# Reshaping a minibinder against a PemK/MazF toxin

A phenylalanine on a β-strand marks the site studied here on a Bacillaceae toxin of the PemK/MazF family, part of a type II toxin-antitoxin system. Nearby lie a leucine-bearing loop and a helix that mixes hydrophobic and charged side chains.

Target sequence: MTKHTISSDYKLELGKVYTAFVVFGTNHTEGKRRPVIIFQNQENNKITAFQVSSKIDTPFNKKFGYKIKDWEETGLKKPSVANLHPKDLLELEASDLKVIVGELTDRDKVGLLEKYITVQKKIQRENEFER

Starting 76-residue minibinder: MSEEEKKKLAKYIKEMLFVMAAMAVIHLKKIARKIMKKRGIKDKKRIKEIEEAIEEALLKLLKKMYKKVDEYAKNN

Here is the predicted structure of the unmutated complex.
């Protein structure tokens, strides 16, 4: 296989969980180290990732998050939710990834993708319905 | 092939399947919209139906392929 198709570079990272420093605002002086789930590598060495939070019961995270079923097996320390809302999607450099936490299990990979599709549909409906 | 080697191959194939499914889901809307724009197709309802059908099919295929890969590795 060539590097110009869906390649091993994407496979190496998708579904893996790292710690990354996630900042508040534009100055990068306030922030929090959080788990992130790698979802896509972009051509210019950018990485698209979902933030992971332990706030599993908020209305926002119930609507737009995927509650990770096998969080302990993946290496997360407590019940966790992946925030799938496009407004909160992270664009990272490889150097922003600090420590490997683990990798989602097969059922969480399937569940994550299923919820991603559902969230995209919700946002598309909301945009169209407002007209 | 040893049991360990079968497990590694199955893991590798499932990683490839997940990458392919995720890439298809992420980029499908872009590709479909580019094609329809070139052909002057502006029926947003029809575009949405096609995209949803393809997304549903990709997810079902991923689930099925995971099961088959695991069955193959277990039986061989």

Every structure and binding outcome below was computed, not measured.

In the starting model, binder helix 1 lay across target L14, F39 and L113, while binder helix 2 followed the target helix from D106 to K121. Each variant was compared with the parent sequence, meaning the best design up to that point. Residues belong to the binder unless marked as the target's.

## Helix 1 along target L14 and F39

F18E+R33E+K48Q versus the parent sequence: far weaker in prediction. F18 had rested against target L14 and K109, and the variant could not be placed reliably. A charge in that nonpolar contact was a plausible cause, although the other swaps may have contributed.

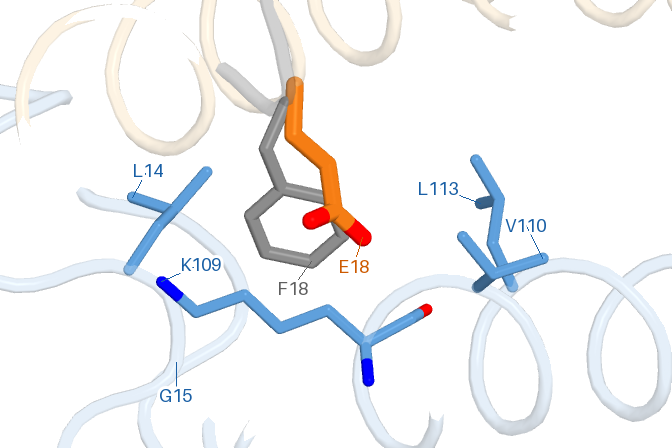
F18E laid onto the parent's pose, with the old side chain gray, the new one orange, and target residues including L14, K109 and L113 blue. Here and below, any dashes link polar atoms that lie close in one sampled model; the text follows the consensus of the predictions, so the two can differ.

Predicted binding under K14V+E15S+F18Q was greatly impaired, and no dependable pose emerged. The swaps removed K14's salt bridge to target D106 and made position 18 polar. Any relief from taking E15's negative charge away from target E103 apparently fell short of compensating.

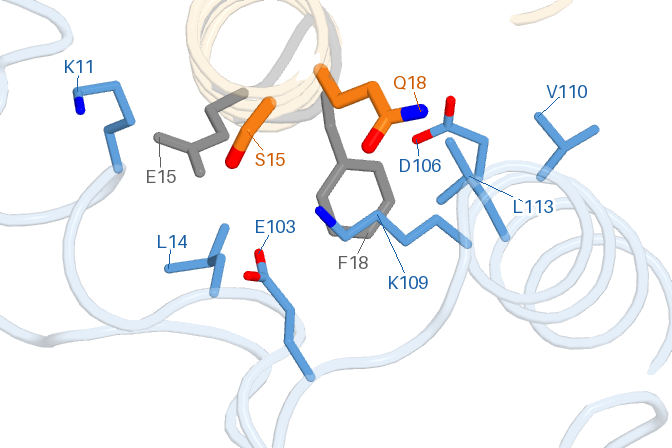
F18Q and E15S laid onto the parent's pose, near target L14, E103 and K109.

With V19I+I26L, the binder was expected to grip the target far worse. V19 had touched target K11 and L14, and I26 had met target F39 and Q40. Both swaps kept the hydrophobic character, yet the placement became uncertain, suggesting that shape mattered at one or both positions.

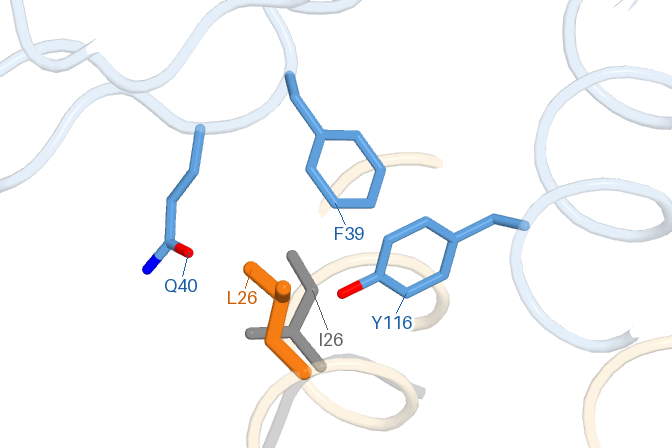
I26L beside target F39, Q40 and Y116.

In modelled binding, the V19I+K29F+Y72W variant was impaired. The binder sat differently, with I19 against target F39, L113, Y116 and I117 instead of the loop. Neither new aromatic side chain found a lasting partner. The larger residue at 19 may have encouraged the move.

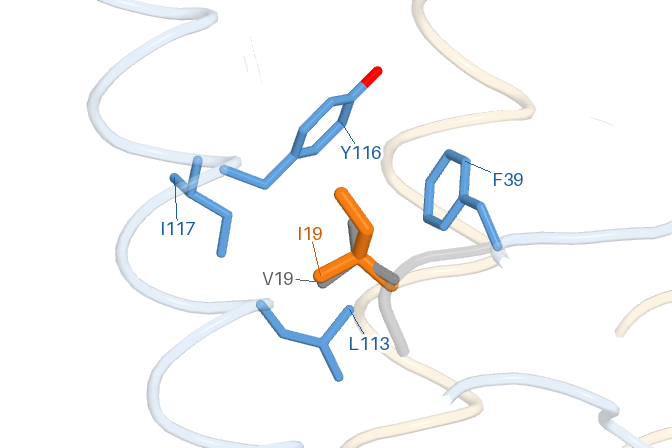
V19I near target F39, L113, Y116 and I117, with the old binder laid onto the new pose.

For M20I+A22M+K29T, the computed verdict was an impaired binder. M22 kept alanine's contact with target F39 and also reached target L113, while I20 and T29 made no steady contact. Elsewhere, E52 lost touch with target K121, so added bulk at 22 may have disturbed the fit farther along.

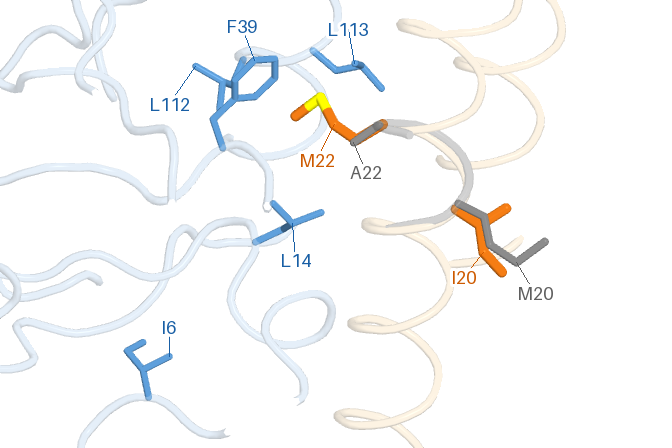
A22M and M20I with target I6, L14, F39 and L113.

E15N+F18I+V19I came out far weaker than the parent sequence in prediction. F18 and V19 had shared target L14, and with both replaced, no convincing pose remained. Branched isoleucine may have been a poor substitute for a broad, flat ring.

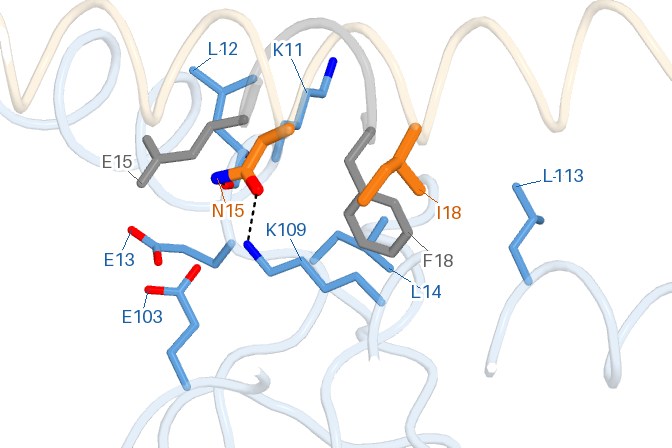
F18I and E15N near target L14, E103 and K109.

Computed binding under F18I+A22K+K48L was severely impaired, with no trustworthy placement. Besides removing the ring at 18, the variant put a long, charged lysine where a small alanine had nestled against target F39. Either could have spoiled the hydrophobic fit, and the starting design remained the parent sequence.

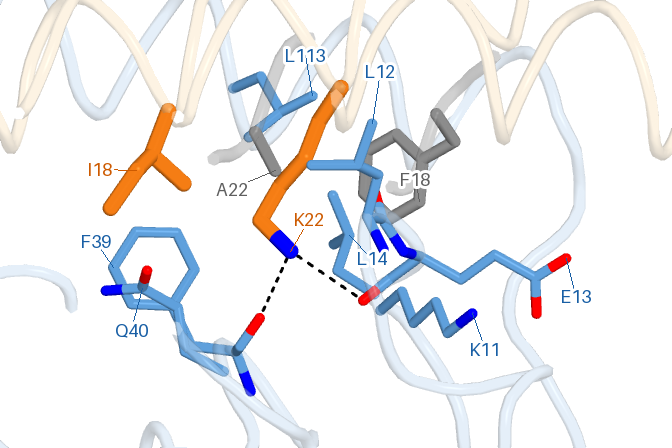
A22K and F18I with target L14, F39, Q40 and L113.

## Helix 2 and the edge of the site

With L59I+Y66F, the binder was predicted to grip better. L59 had contacted only target E114, whereas I59 also reached the hydrophobic target residues L113 and I117. F66 kept tyrosine's contacts with target D106 and V110, so the hydroxyl appeared dispensable. K48 also no longer sat near the like-charged target R125. Broader packing at 59 was a plausible explanation, though neither swap was tested alone. Both were carried forward.

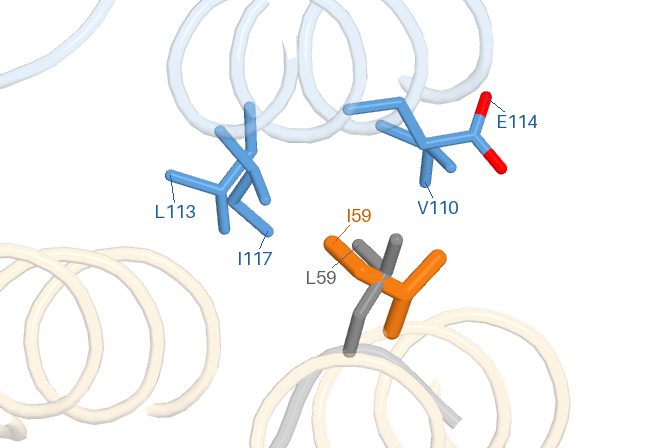
L59I among target V110, L113, E114 and I117.

In modelled binding, the K30E+R33K+K44E variant was improved. None of these positions touched the target steadily before or after, but K48 gained a salt bridge to target E128. The benefit may have been indirect, perhaps from reducing positive charge near a basic stretch of the target helix. All three swaps joined the parent sequence.

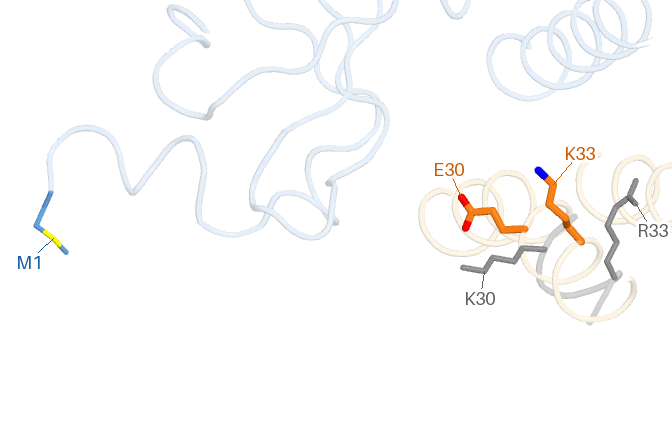
K30E and R33K with target M1.

## The target loop and the charged flanks

For F18I+V19I+K68E, the predicted verdict was a much poorer binder, and its position could not be settled. K68 had made no steady target contact, so suspicion again fell on the pair that had covered target L14.

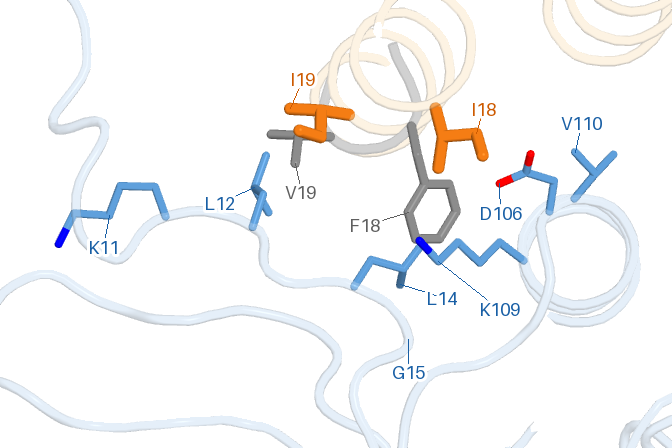
F18I and V19I near target K11, L14 and K109.

K14R+E52H+E55Q versus the parent sequence: far weaker, as computed. R14 preserved the bridge to target D106, H52 stayed on target K121 and hydrogen-bonded to target Q124, and Q55 stayed on target I117. Elsewhere, E56 and K63 gained bridges to target K121 and E114, but K11 and K48 lost theirs to target E103 and E128, and L62 left target V110. Those distant losses may have outweighed the gains.

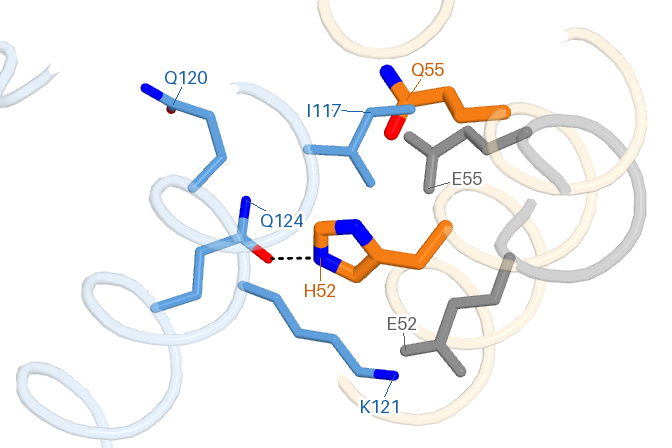
E52H and E55Q with target I117, K121 and Q124.

Expected binding under K14N+V19Q+D70K was sharply impaired, leaving no reliable pose. Reversing D70's charge near target D106 might have helped in principle. However, the variant also gave up K14's bridge to that aspartate and put a polar amide where valine had met target L14.

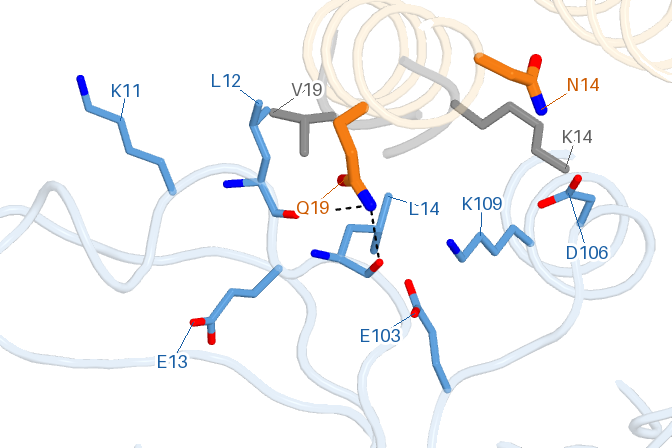
V19Q and K14N near target K11, L14 and D106.

With I26T+E52L+E55Q, the modelled grip was far worse. The smaller, more polar T26 lost target F39 and only grazed target Q40. L52 and Q55 kept their packing partners but carried no negative charge beside target K121. Despite some new contacts elsewhere, V25 left target L113 and K48 lost its bridge to target E128. Both packing and charge pairing probably suffered.

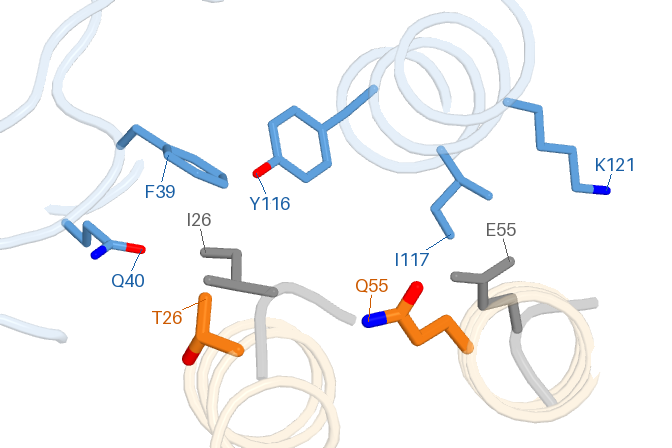
I26T and E55Q with target F39, Q40, I117 and K121.

## Along the target helix, from D106 to R131

In predicted binding, the E15D+K29F+I41L variant was improved. D15 remained near the like-charged target E103 but formed a salt bridge with target K109. Where K29 had lacked a steady partner, F29 lay against target Y116, I117, Q120 and K121, whose ring and carbon chains offered a surface suited to phenylalanine. L41 stayed out of contact, while I26 reached target Y116 and E55 bridged to target K121.

K29F had found no such site in the differently posed V19I+K29F+Y72W variant, so its value seemed to depend on context. All three swaps were carried forward, with the credit undivided.

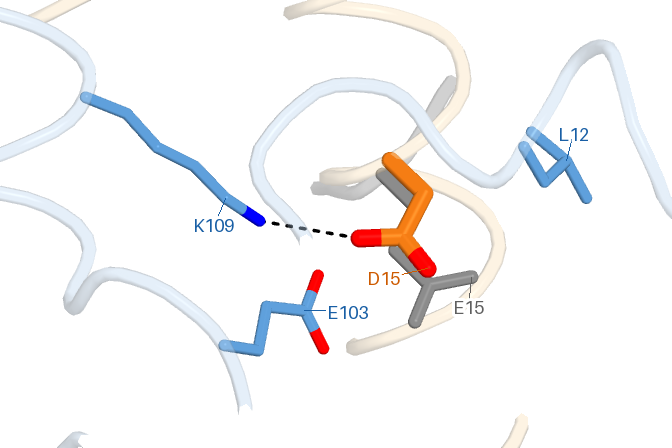
E15D with target L12, E103 and K109.

For I26F+E52D+E55Q, the computed verdict was an impaired binder. The pose shifted, and the bulkier F26 lay on target Y116, I117 and Q120, away from target F39. D52 bridged to target K121 and R125, while Q55 traded its salt bridge for hydrogen bonds. Meanwhile, V19 left target L14, and V25 left target L113 and Y116. The new polar contacts apparently did not repay the lost hydrophobic ones.

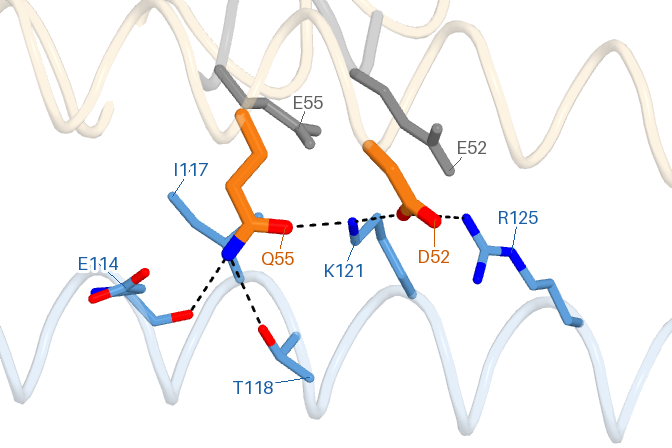
E55Q and E52D with target E114, T118, K121 and R125.

F29Y+E44D+E51W was predicted to be weaker than the parent sequence. Y29 left phenylalanine's patch and merely brushed target Q124, perhaps because its hydroxyl fitted poorly. The shorter D44 lost the bridge that E44 had by then formed with target R131, and W51 found no partner. V25 also lost target L113, and K63 its bridge to target E114.

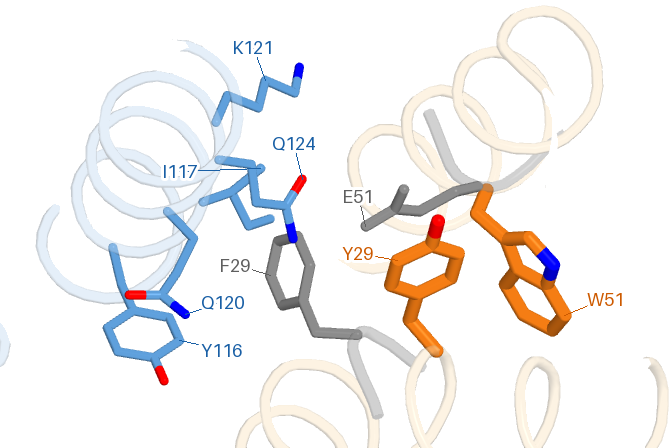
F29Y and E51W with target Y116, I117, Q120, K121 and Q124.

With K48H+E51L+F66K, the binder was expected to grip far worse, and no credible pose was found. F66 had covered target D106 and V110, and K48 had paired with target E128. Lysine probably suited the valine contact poorly, and a mostly neutral histidine would be a weak replacement in the salt bridge.

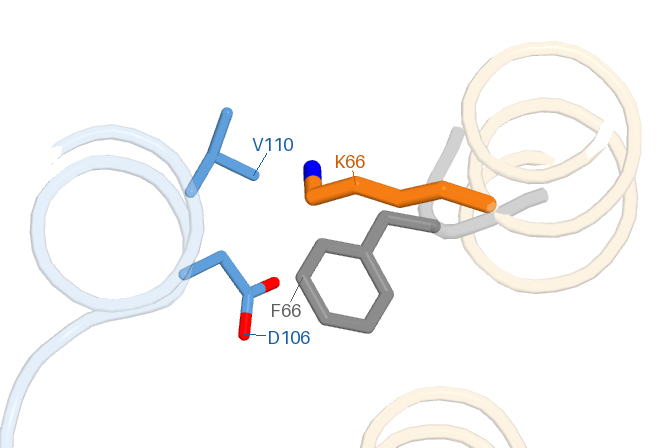
F66K laid onto the parent's pose, beside target D106 and V110.

## The whole interface

The best design combined L59I+Y66F, K30E+R33K+K44E and E15D+K29F+I41L. Its predicted binding was far better than that of the start, and its interface was modelled with confidence.

Final sequence: MSEEEKKKLAKYIKDMLFVMAAMAVIHLFEIAKKIMKKRGLKDEKRIKEIEEAIEEALIKLLKKMFKKVDEYAKNN

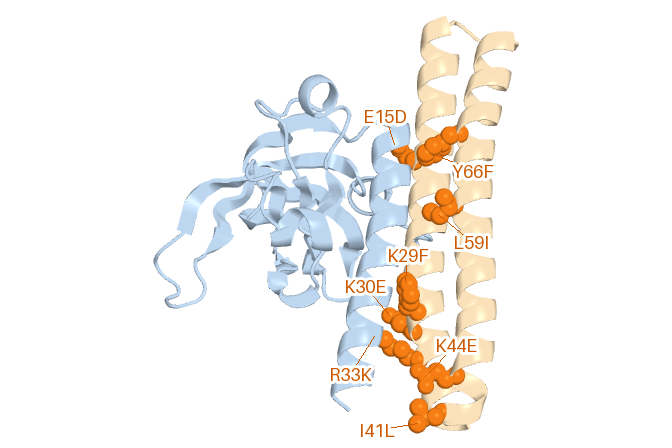
The final complex, with the target pale blue, the binder pale orange and the side chains that differ from the start as orange spheres.

Because swaps always came in groups, the preferences at single positions remain inferences. On helix 1, the predictions favored a closely fitted hydrophobic face: F18 and V19 over target L14, V25 on target L113, Y116 and I117, I26 against target F39, and F29 beside target Y116. A small residue was retained at 22. On helix 2, they favored nonpolar I59, L62 and F66 along the target surface from V110 to I117.

Around that core, they favored complementary charges: lysines at 11, 14, 48 and 63 facing target E103, D106, E128 and E114, and acids at 15 for target K109, at 44 for target R131, and at 52 and 55 for target K121. They disfavored variants that removed the ring at 18, replaced V19 or I26 even conservatively, enlarged A22, added a hydroxyl to F29, put a charge at 66, or took the negative charge from 55 while also changing 52.